Nanobody design against Sulfobacillus 4a-hydroxytetrahydrobiopterin dehydratase

The target was 4a-hydroxytetrahydrobiopterin dehydratase from Sulfobacillus, with the sequence: MRLSQDKVVTELQHMPGWEWVSPGAIRKEFVFADFTGSVQFVGRTVHPANAMGHHPDIDIRYNRVLITLTTHDEGGVTAKDLELAQKLDLLE

The starting binder was a 122-residue nanobody (VHH): EVQLQASGGGLVQAGGSLRLSCAASGSLPSNYIMAWYRQSPGKERELVAKSRGKYALYADSVKGRFTISNDAAKNTVDLQMNSLKPEDTAVYYCNASWIYKSGDNPTKIRVWGQGTQVTVSS

Predicted complex (target, then binder):
């Protein structure tokens, strides 16, 4: 179920680095020492994403990984996006 | 400066339970992660569980048997270990970690507690 922007922003207060992106996504940039760190981080995301059946948009640029989460069939952010975001923080 | 104190280890029969506790003293940044690692003789230290807030990750070998709980107000993290097996015998270490970012080069900061021995007899 799609969450309101106000609800999402409230949840983001305890999720450092995650930001609301209009019209309905959350996004965080993860920064590493080098490209190897970026790719290894992305590899670590595979299992939790597959286990949830919910997958991020991933943009790798050298030592930076931009993760964007949204629930396309709901047209916005859901509890799944918030859950996966917090699991991805544990992979950093 | 942050210091970690782990406790709760001991000798237990296979199938039994133990609860480990780790208390942090000092100031932790808001983005910290609390974790338990273990090391058996002759092996590398391995992750057992880690958590931030209400979310946790577990090693596959302990999933369903171990539960990590984090109390940010008390700066403690506990590890409830059920259905223990001889293979769980190890020194268990608690750990706090966070990312310090200055400019373009992030640094992962880690603080380790003293180990506590868990021995599971058959």
């Amino acid at each position: 179920m799609r969450l309101s922007q106000d609800k999402v922003v409230t949840e983001l207060q305890h999720m450092p680095g995650w930001e609301w992106v209009s019209p309905g996504a959350i996004r965080k940039e993860f920064v590493f020492a080098d490209f190897t760190g970026s790719v290894q981080f992305v590899g670590r995301t595979v299992h939790p994403a597959n286990a949830m059946g919910h997958h991020p948009d991933i943009d790798i640029r050298y030592n930076r990984v931009l993760i964007t989460l949204t629930t396309h069939d709901e047209g916005g952010v859901t509890a799944k996006d918030l859950e996966l975001a917090q699991k991805l923080d544990l992979l950093e | 400066e942050v210091q970690l104190q782990a406790s709760g280890g001991g000798l237990v029969q296979a199938g039994g339970s133990l609860r480990l506790s780790c208390a942090a003293s000092g100031s932790l940044p808001s983005n910290y992660i609390m974790a338990w690692y273990r090391q058996s003789p002759g092996k590398e230290r391995e992750l057992v569980a880690k958590s931030r807030g209400k979310y946790a990750l577990y090693a596959d070998s302990v999933k369903g048997r171990f539960t990590i709980s984090n109390d940010a107000a008390k700066n403690t993290v506990d590890l409830q270990m059920n259905s223990l097996k001889p293979e769980d015998t190890a020194v268990y270490y608690c750990n706090a970690s966070w990312i310090y970012k200055s400019g373009d080069n992030p640094t992962k900061i880690r603080v380790w507690g003293q180990g506590t021995q868990v021995t599971v007899s058959s």

The site on the target comprised helix residues Q13, H14, E83, Q86, K87, D89, L90 and L91, strand residues E19, K28, E29, V31 and R64, and loop residues M15, P16, G17 and E92. Numbering is sequential along each chain and follows no antibody scheme.

All structures were computed, and every change in binding reflected a prediction model's assessment of the interface, with nothing measured. Each mutant was built on and compared with the baseline, the best design up to that point. The first baseline was the starting nanobody, which could not be placed reliably on the target.

Mutant 1. N31Y+S51E+Y55R was a poorer predicted binder than the start. It put an aromatic ring in CDR1 and two charged side chains in CDR2. Neither design had a dependable position on the target, so contacts could not explain the result, and the mutations were dropped.

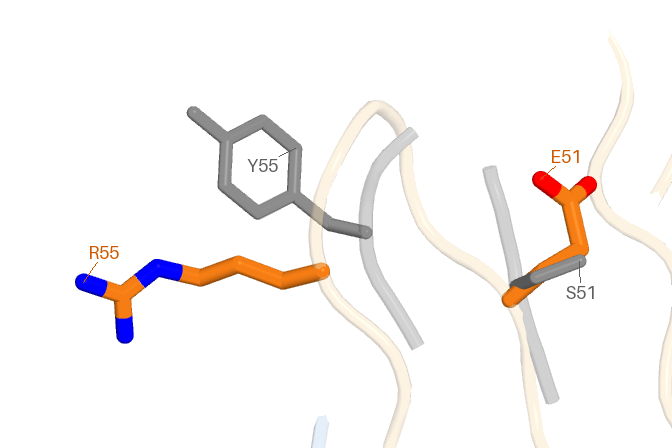
Y55R and S51E, with the old binder laid onto the new pose, old side chains in gray and new ones in orange; target residues, blue in close-ups, are too distant to appear. The close-ups each come from a single predicted structure, whose polar contacts are dashed; the description keeps to bonds found in a majority of the models.

Mutant 2. N31A was predicted to strengthen binding and became the baseline. The nanobody now took a defined position, with A31 of CDR1 resting against target P16. A methyl group probably suited the nonpolar proline ring better than the larger, polar amide of asparagine had.

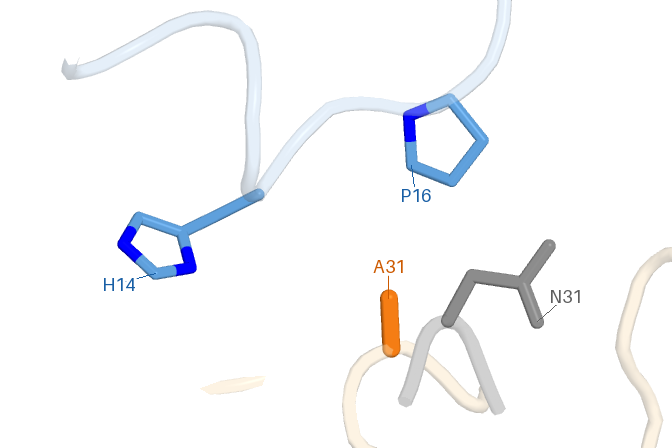
N31A beside target H14 and P16, with the old binder laid onto the new pose.

Mutant 3. K50L brought a large predicted loss and was discarded. In the baseline, K50 of CDR2 lay against target L90 and hydrogen-bonded to the backbone of target L90 and E92. The mutant could no longer be placed with confidence. Leucine offers hydrocarbon but has no side-chain donor, which suggested that the lysine's amino group helped to anchor the binder.

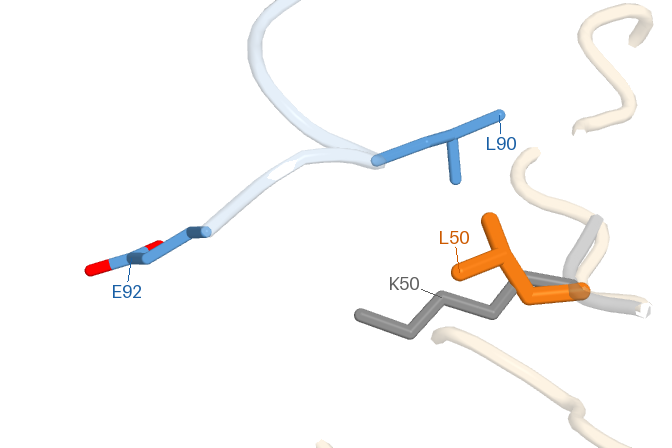
K50L near target L90 and E92, with the mutant laid onto the baseline pose.

Mutant 4. A31S+K50W was predicted to destabilize the complex severely and was not kept. Serine added a hydroxyl where binder A31 had met target P16, while tryptophan replaced the flexible lysine that had reached the backbone of target L90 and E92. No reliable pose emerged. Given mutant 3, the loss of K50 was a plausible cause, although the serine's share was unknown.

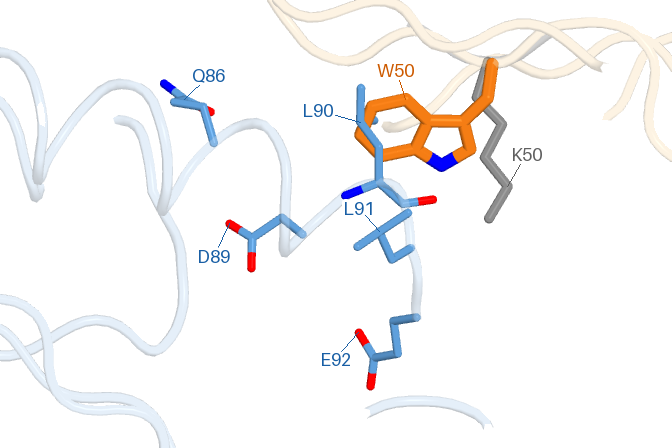
K50W among target Q86, D89, L90, L91 and E92, with the mutant laid onto the baseline pose.

Mutant 5. G53N left predicted binding about the same. The CDR2 glycine had made no consistent contact, whereas the asparagine formed a hydrogen bond to target Q86. Such a bond may only repay the cost of taking polar groups out of water. The baseline kept G53.

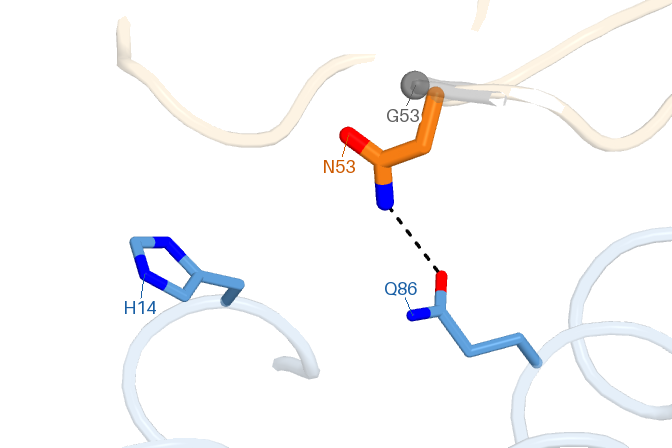
G53N with target H14 and Q86.

Mutant 6. I33M+R52P was a far poorer predicted binder and was set aside. I33 in CDR1 had contacted target L90, and R52 in CDR2 had made a hydrogen bond to target Q86 and a salt bridge with target D89. The mutant's placement was uncertain. Proline can make neither polar interaction and might have distorted the loop, but its effect could not be separated from the methionine's.

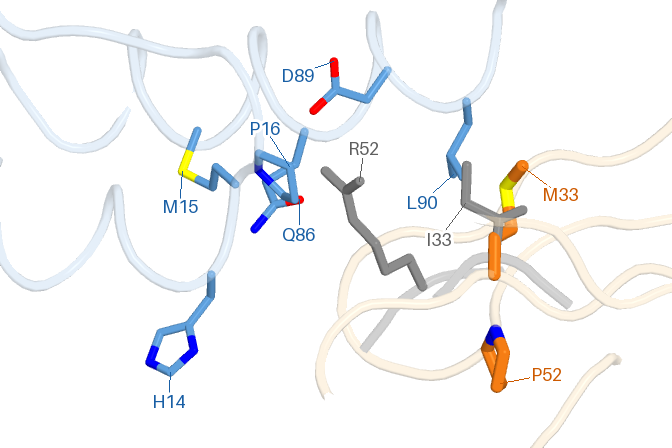
I33M and R52P near target H14, M15, P16, Q86, D89 and L90, with the mutant laid onto the baseline pose.

Mutant 7. S51K+Y55A+L57V was predicted to weaken binding greatly, so the baseline stood. In CDR2, S51 had only grazed target L90, but Y55 had lain against target E83 and Q86, and L57 against target L90 and L91. The mutant had no trustworthy pose. Shortening the tyrosine and leucine probably removed useful cover from the target helix, though the added lysine could also have contributed.

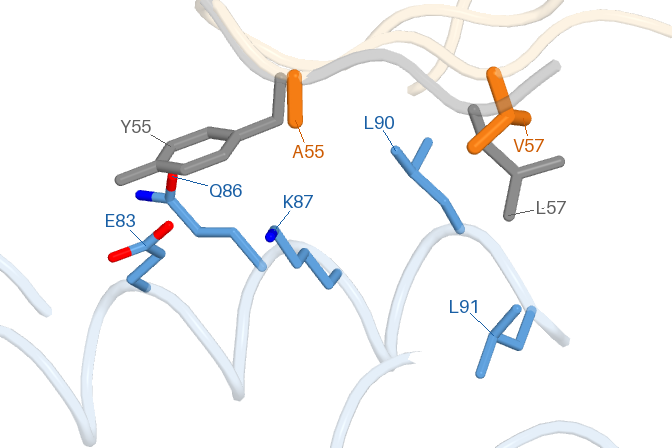
Y55A and L57V with target E83, Q86, K87, L90 and L91.

Mutant 8. S51W+R52H+Y55R gave a predicted loss and was not carried forward. It added bulk at binder position 51, removed the arginine that bonded to target Q86 and D89, and exchanged the ring over target E83 and Q86 for a flexible, charged chain. With the resulting pose in doubt, no single mutation could be blamed.

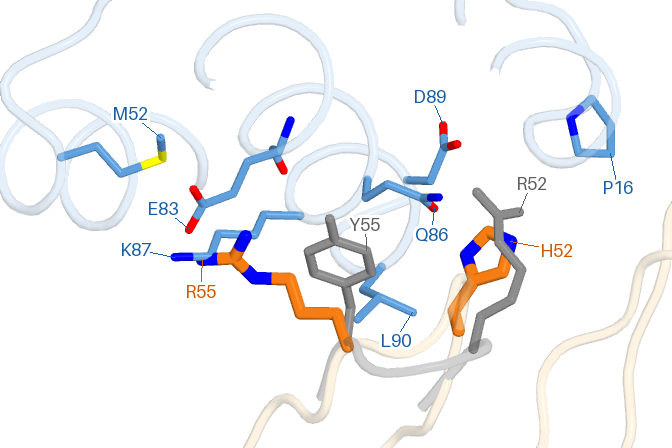
R52H and Y55R near target P16, M52, E83, Q86, K87, D89 and L90, with the mutant laid onto the baseline pose.

Mutant 9. R52T+P106V was a far better predicted binder, and both mutations joined N31A in the baseline. Binder T52 gave up the salt bridge with target D89 but kept a hydrogen bond to target Q86 and fitted against Q86 and L90. In CDR3, V106 brushed target E29, where the proline had made no lasting contact. The pose also shifted. Binder S30 gained hydrogen bonds to the backbone of target Q13 and, through its own backbone, to target H14, while the backbones of binder A31 and target Q13 bonded to each other. In exchange, binder I33 left target L90, binder L57 left target L91, and binder K50 lost its bond to the target L90 backbone. The shorter threonine may have let CDR1 settle closer, but neither mutation was tested alone.

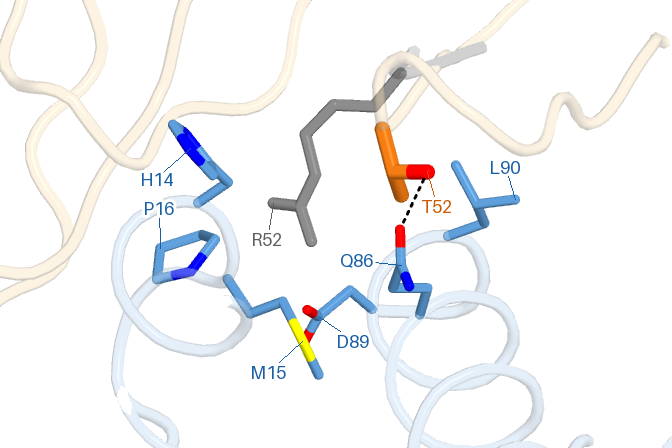
R52T with target H14, M15, P16, Q86, D89 and L90.

Mutant 10. K50W+T52L+K108N was predicted to destabilize the complex greatly and was rejected. It removed the side chains behind binder K50's hydrogen bond to the target E92 backbone, binder T52's bond to target Q86, and the salt bridge from K108 of CDR3 to target E92. The binder could not be positioned reliably, as with the earlier replacements of K50, although all three mutations could have mattered.

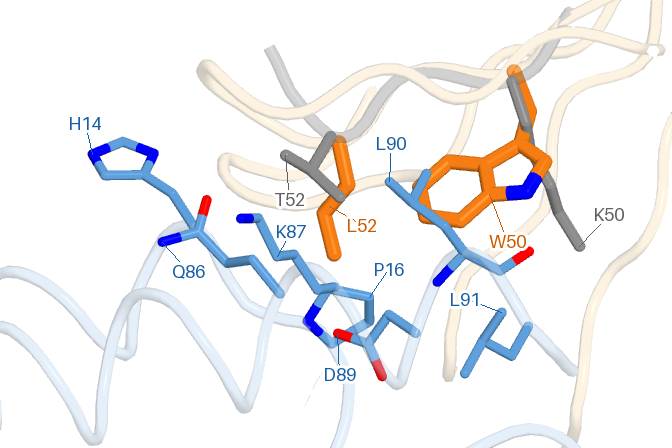
K50W and T52L near target H14, P16, Q86, K87, D89, L90 and L91, with the mutant laid onto the baseline pose.

Mutant 11. N105H made no appreciable difference to predicted binding, and the baseline was unchanged. Neither asparagine nor histidine at this CDR3 position engaged the target steadily, which fitted the neutral result.

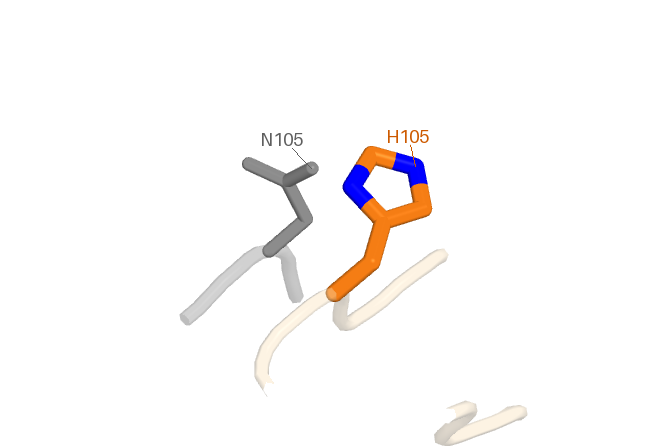
N105H, with no target residue close enough to be drawn.

Mutant 12. A31N+T52N produced a large predicted loss and was discarded. Binder N52 still bonded to target Q86 but lacked threonine's close fit against Q86 and L90. Binder N31 still touched target P16 but lost alanine's contacts with target H14 and M15 and the backbone bond to target Q13. Binder S30 also lost its hydrogen bonds, and binder I33 moved off target P16. Meanwhile, the contacts of binder I33, K50 and L57 that had been given up in mutant 9 returned. The two amides seemed to push the binder back toward its earlier seating.

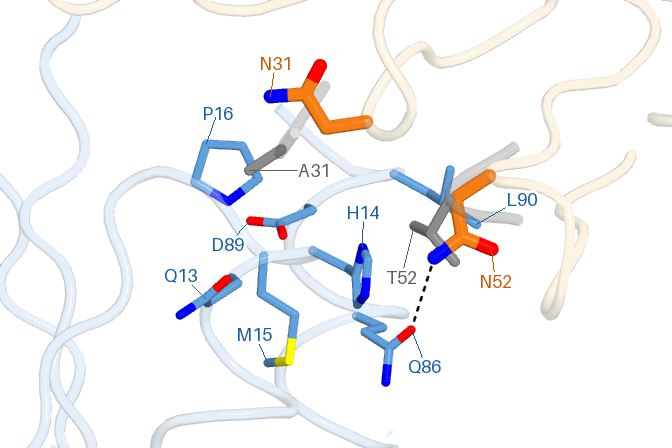
A31N and T52N with target Q13, H14, M15, P16, Q86, D89 and L90.

Mutant 13. I99V+N105H+R110D was predicted to stabilize the complex, and all three CDR3 mutations entered the baseline. Binder V99 sat against target P16 and G17 as the isoleucine had, binder H105 skimmed target R64, and position 110 had no regular contact before or after. Binder V106 gained a nonpolar contact with target V31, while the bond from the binder S30 backbone to target H14 and the salt bridge from binder K108 to target E92 disappeared. The valine pairing may have helped, but the contacts did not clearly explain the gain. N105H had been neutral alone, and the other two were never isolated.

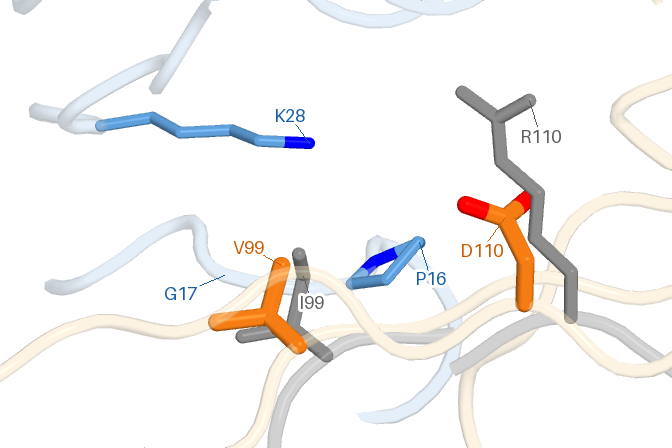
I99V and R110D with target P16, G17 and K28.

Mutant 14. With A56I, predicted binding was essentially unchanged. Both residues at this CDR2 position made only glancing contact with target L90, so the extra hydrocarbon apparently found nothing more to cover. The baseline kept A56.

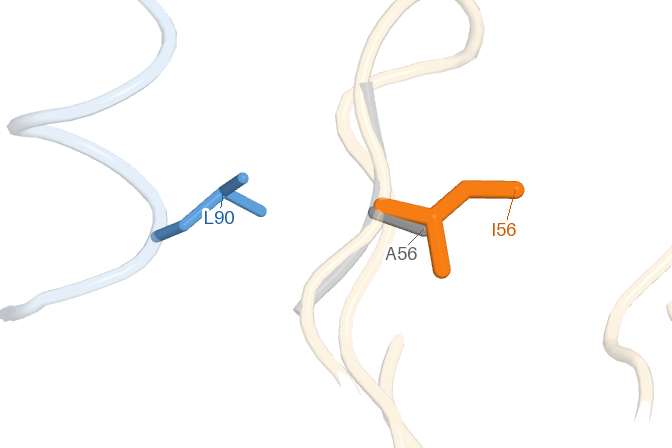
A56I with target L90.

Mutant 15. K101H was predicted to weaken binding and was dropped. K101 in CDR3 had formed a salt bridge with target E19, whereas the histidine only just reached target G17 and E19. Being shorter and mostly uncharged, histidine was probably a poor partner for the glutamate. Binder V106 also lost contact with target V31, although binder S30 regained its backbone bond to target H14.

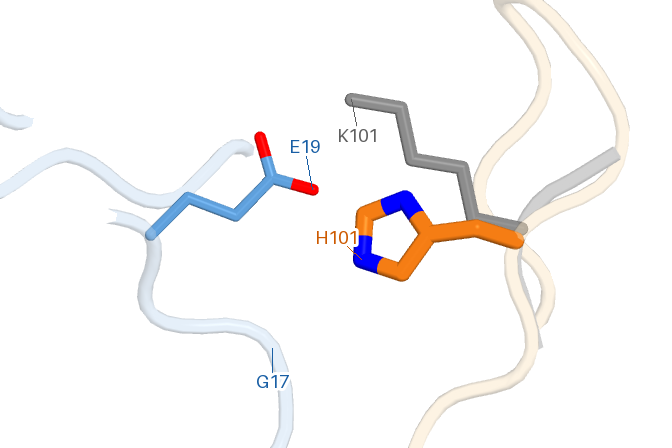
K101H with target G17 and E19.

Mutant 16. A31D was a much poorer predicted binder and was not kept. The aspartate still lay against target H14, M15 and P16, but the backbone hydrogen bond to target Q13 was gone. Binder V106 again left target V31, while binder S30 bonded to target H14 and binder I33 met target D89. A carboxylate was probably costly to bury here and may have moved the CDR1 backbone out of alignment.

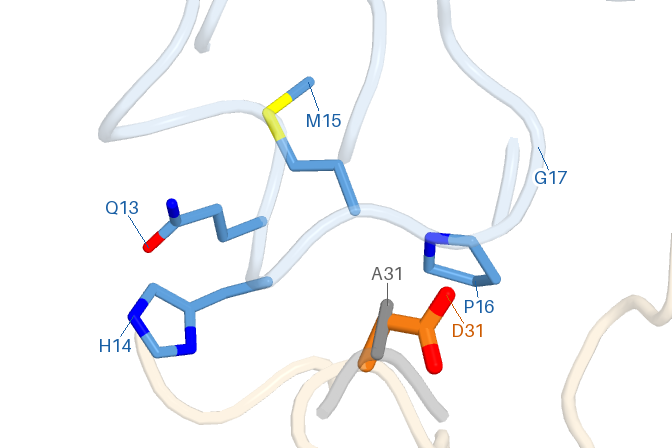
A31D with target Q13, H14, M15, P16 and G17.

The best design was mutant 13, carrying N31A+R52T+I99V+N105H+P106V+R110D. It was a far better predicted binder than the start and had a confidently modelled interface.

Its sequence was: EVQLQASGGGLVQAGGSLRLSCAASGSLPSAYIMAWYRQSPGKERELVAKSTGKYALYADSVKGRFTISNDAAKNTVDLQMNSLKPEDTAVYYCNASWVYKSGDHVTKIDVWGQGTQVTVSS

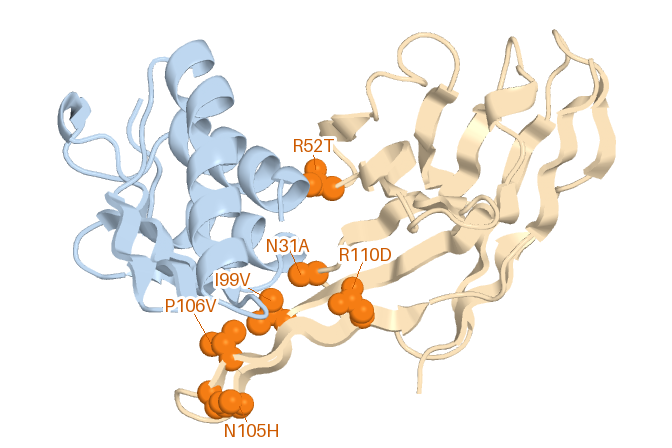
The whole final complex, with the target in pale blue, the binder in pale orange and the side chains that differ from the start as orange spheres.

The predictions favored a binder that held both the target's Q13 to E19 stretch and its E83 to E92 stretch. In CDR1 they favored a small, nonpolar alanine at position 31, set against target H14, M15 and P16 with its backbone bonded to target Q13. Beside it, binder S30 also bonded to the target Q13 backbone, and binder I33 covered target P16.

In CDR2 they favored lysine at 50, donating a hydrogen bond to the target E92 backbone. On the evidence of combined mutations only, they also favored a compact threonine at 52 for target Q86 and L90, tyrosine at 55 over target E83, Q86 and K87, and leucine at 57 against target L90. In CDR3 they favored lysine at 101 opposite target E19. Valines at binder positions 99 and 106 supplied nonpolar contacts, and binder K108 lay against target E92, though their separate contributions were not established.

The clearest things to avoid were asparagine or aspartate at binder position 31 and the loss of binder K50 or K101. The single mutations at binder positions 53, 56 and 105 offered no predicted gain. Salt bridges were not equally valuable, since those to target D89 and E92 were lost in better predicted binders, whereas losing the one to target E19 came with a predicted loss.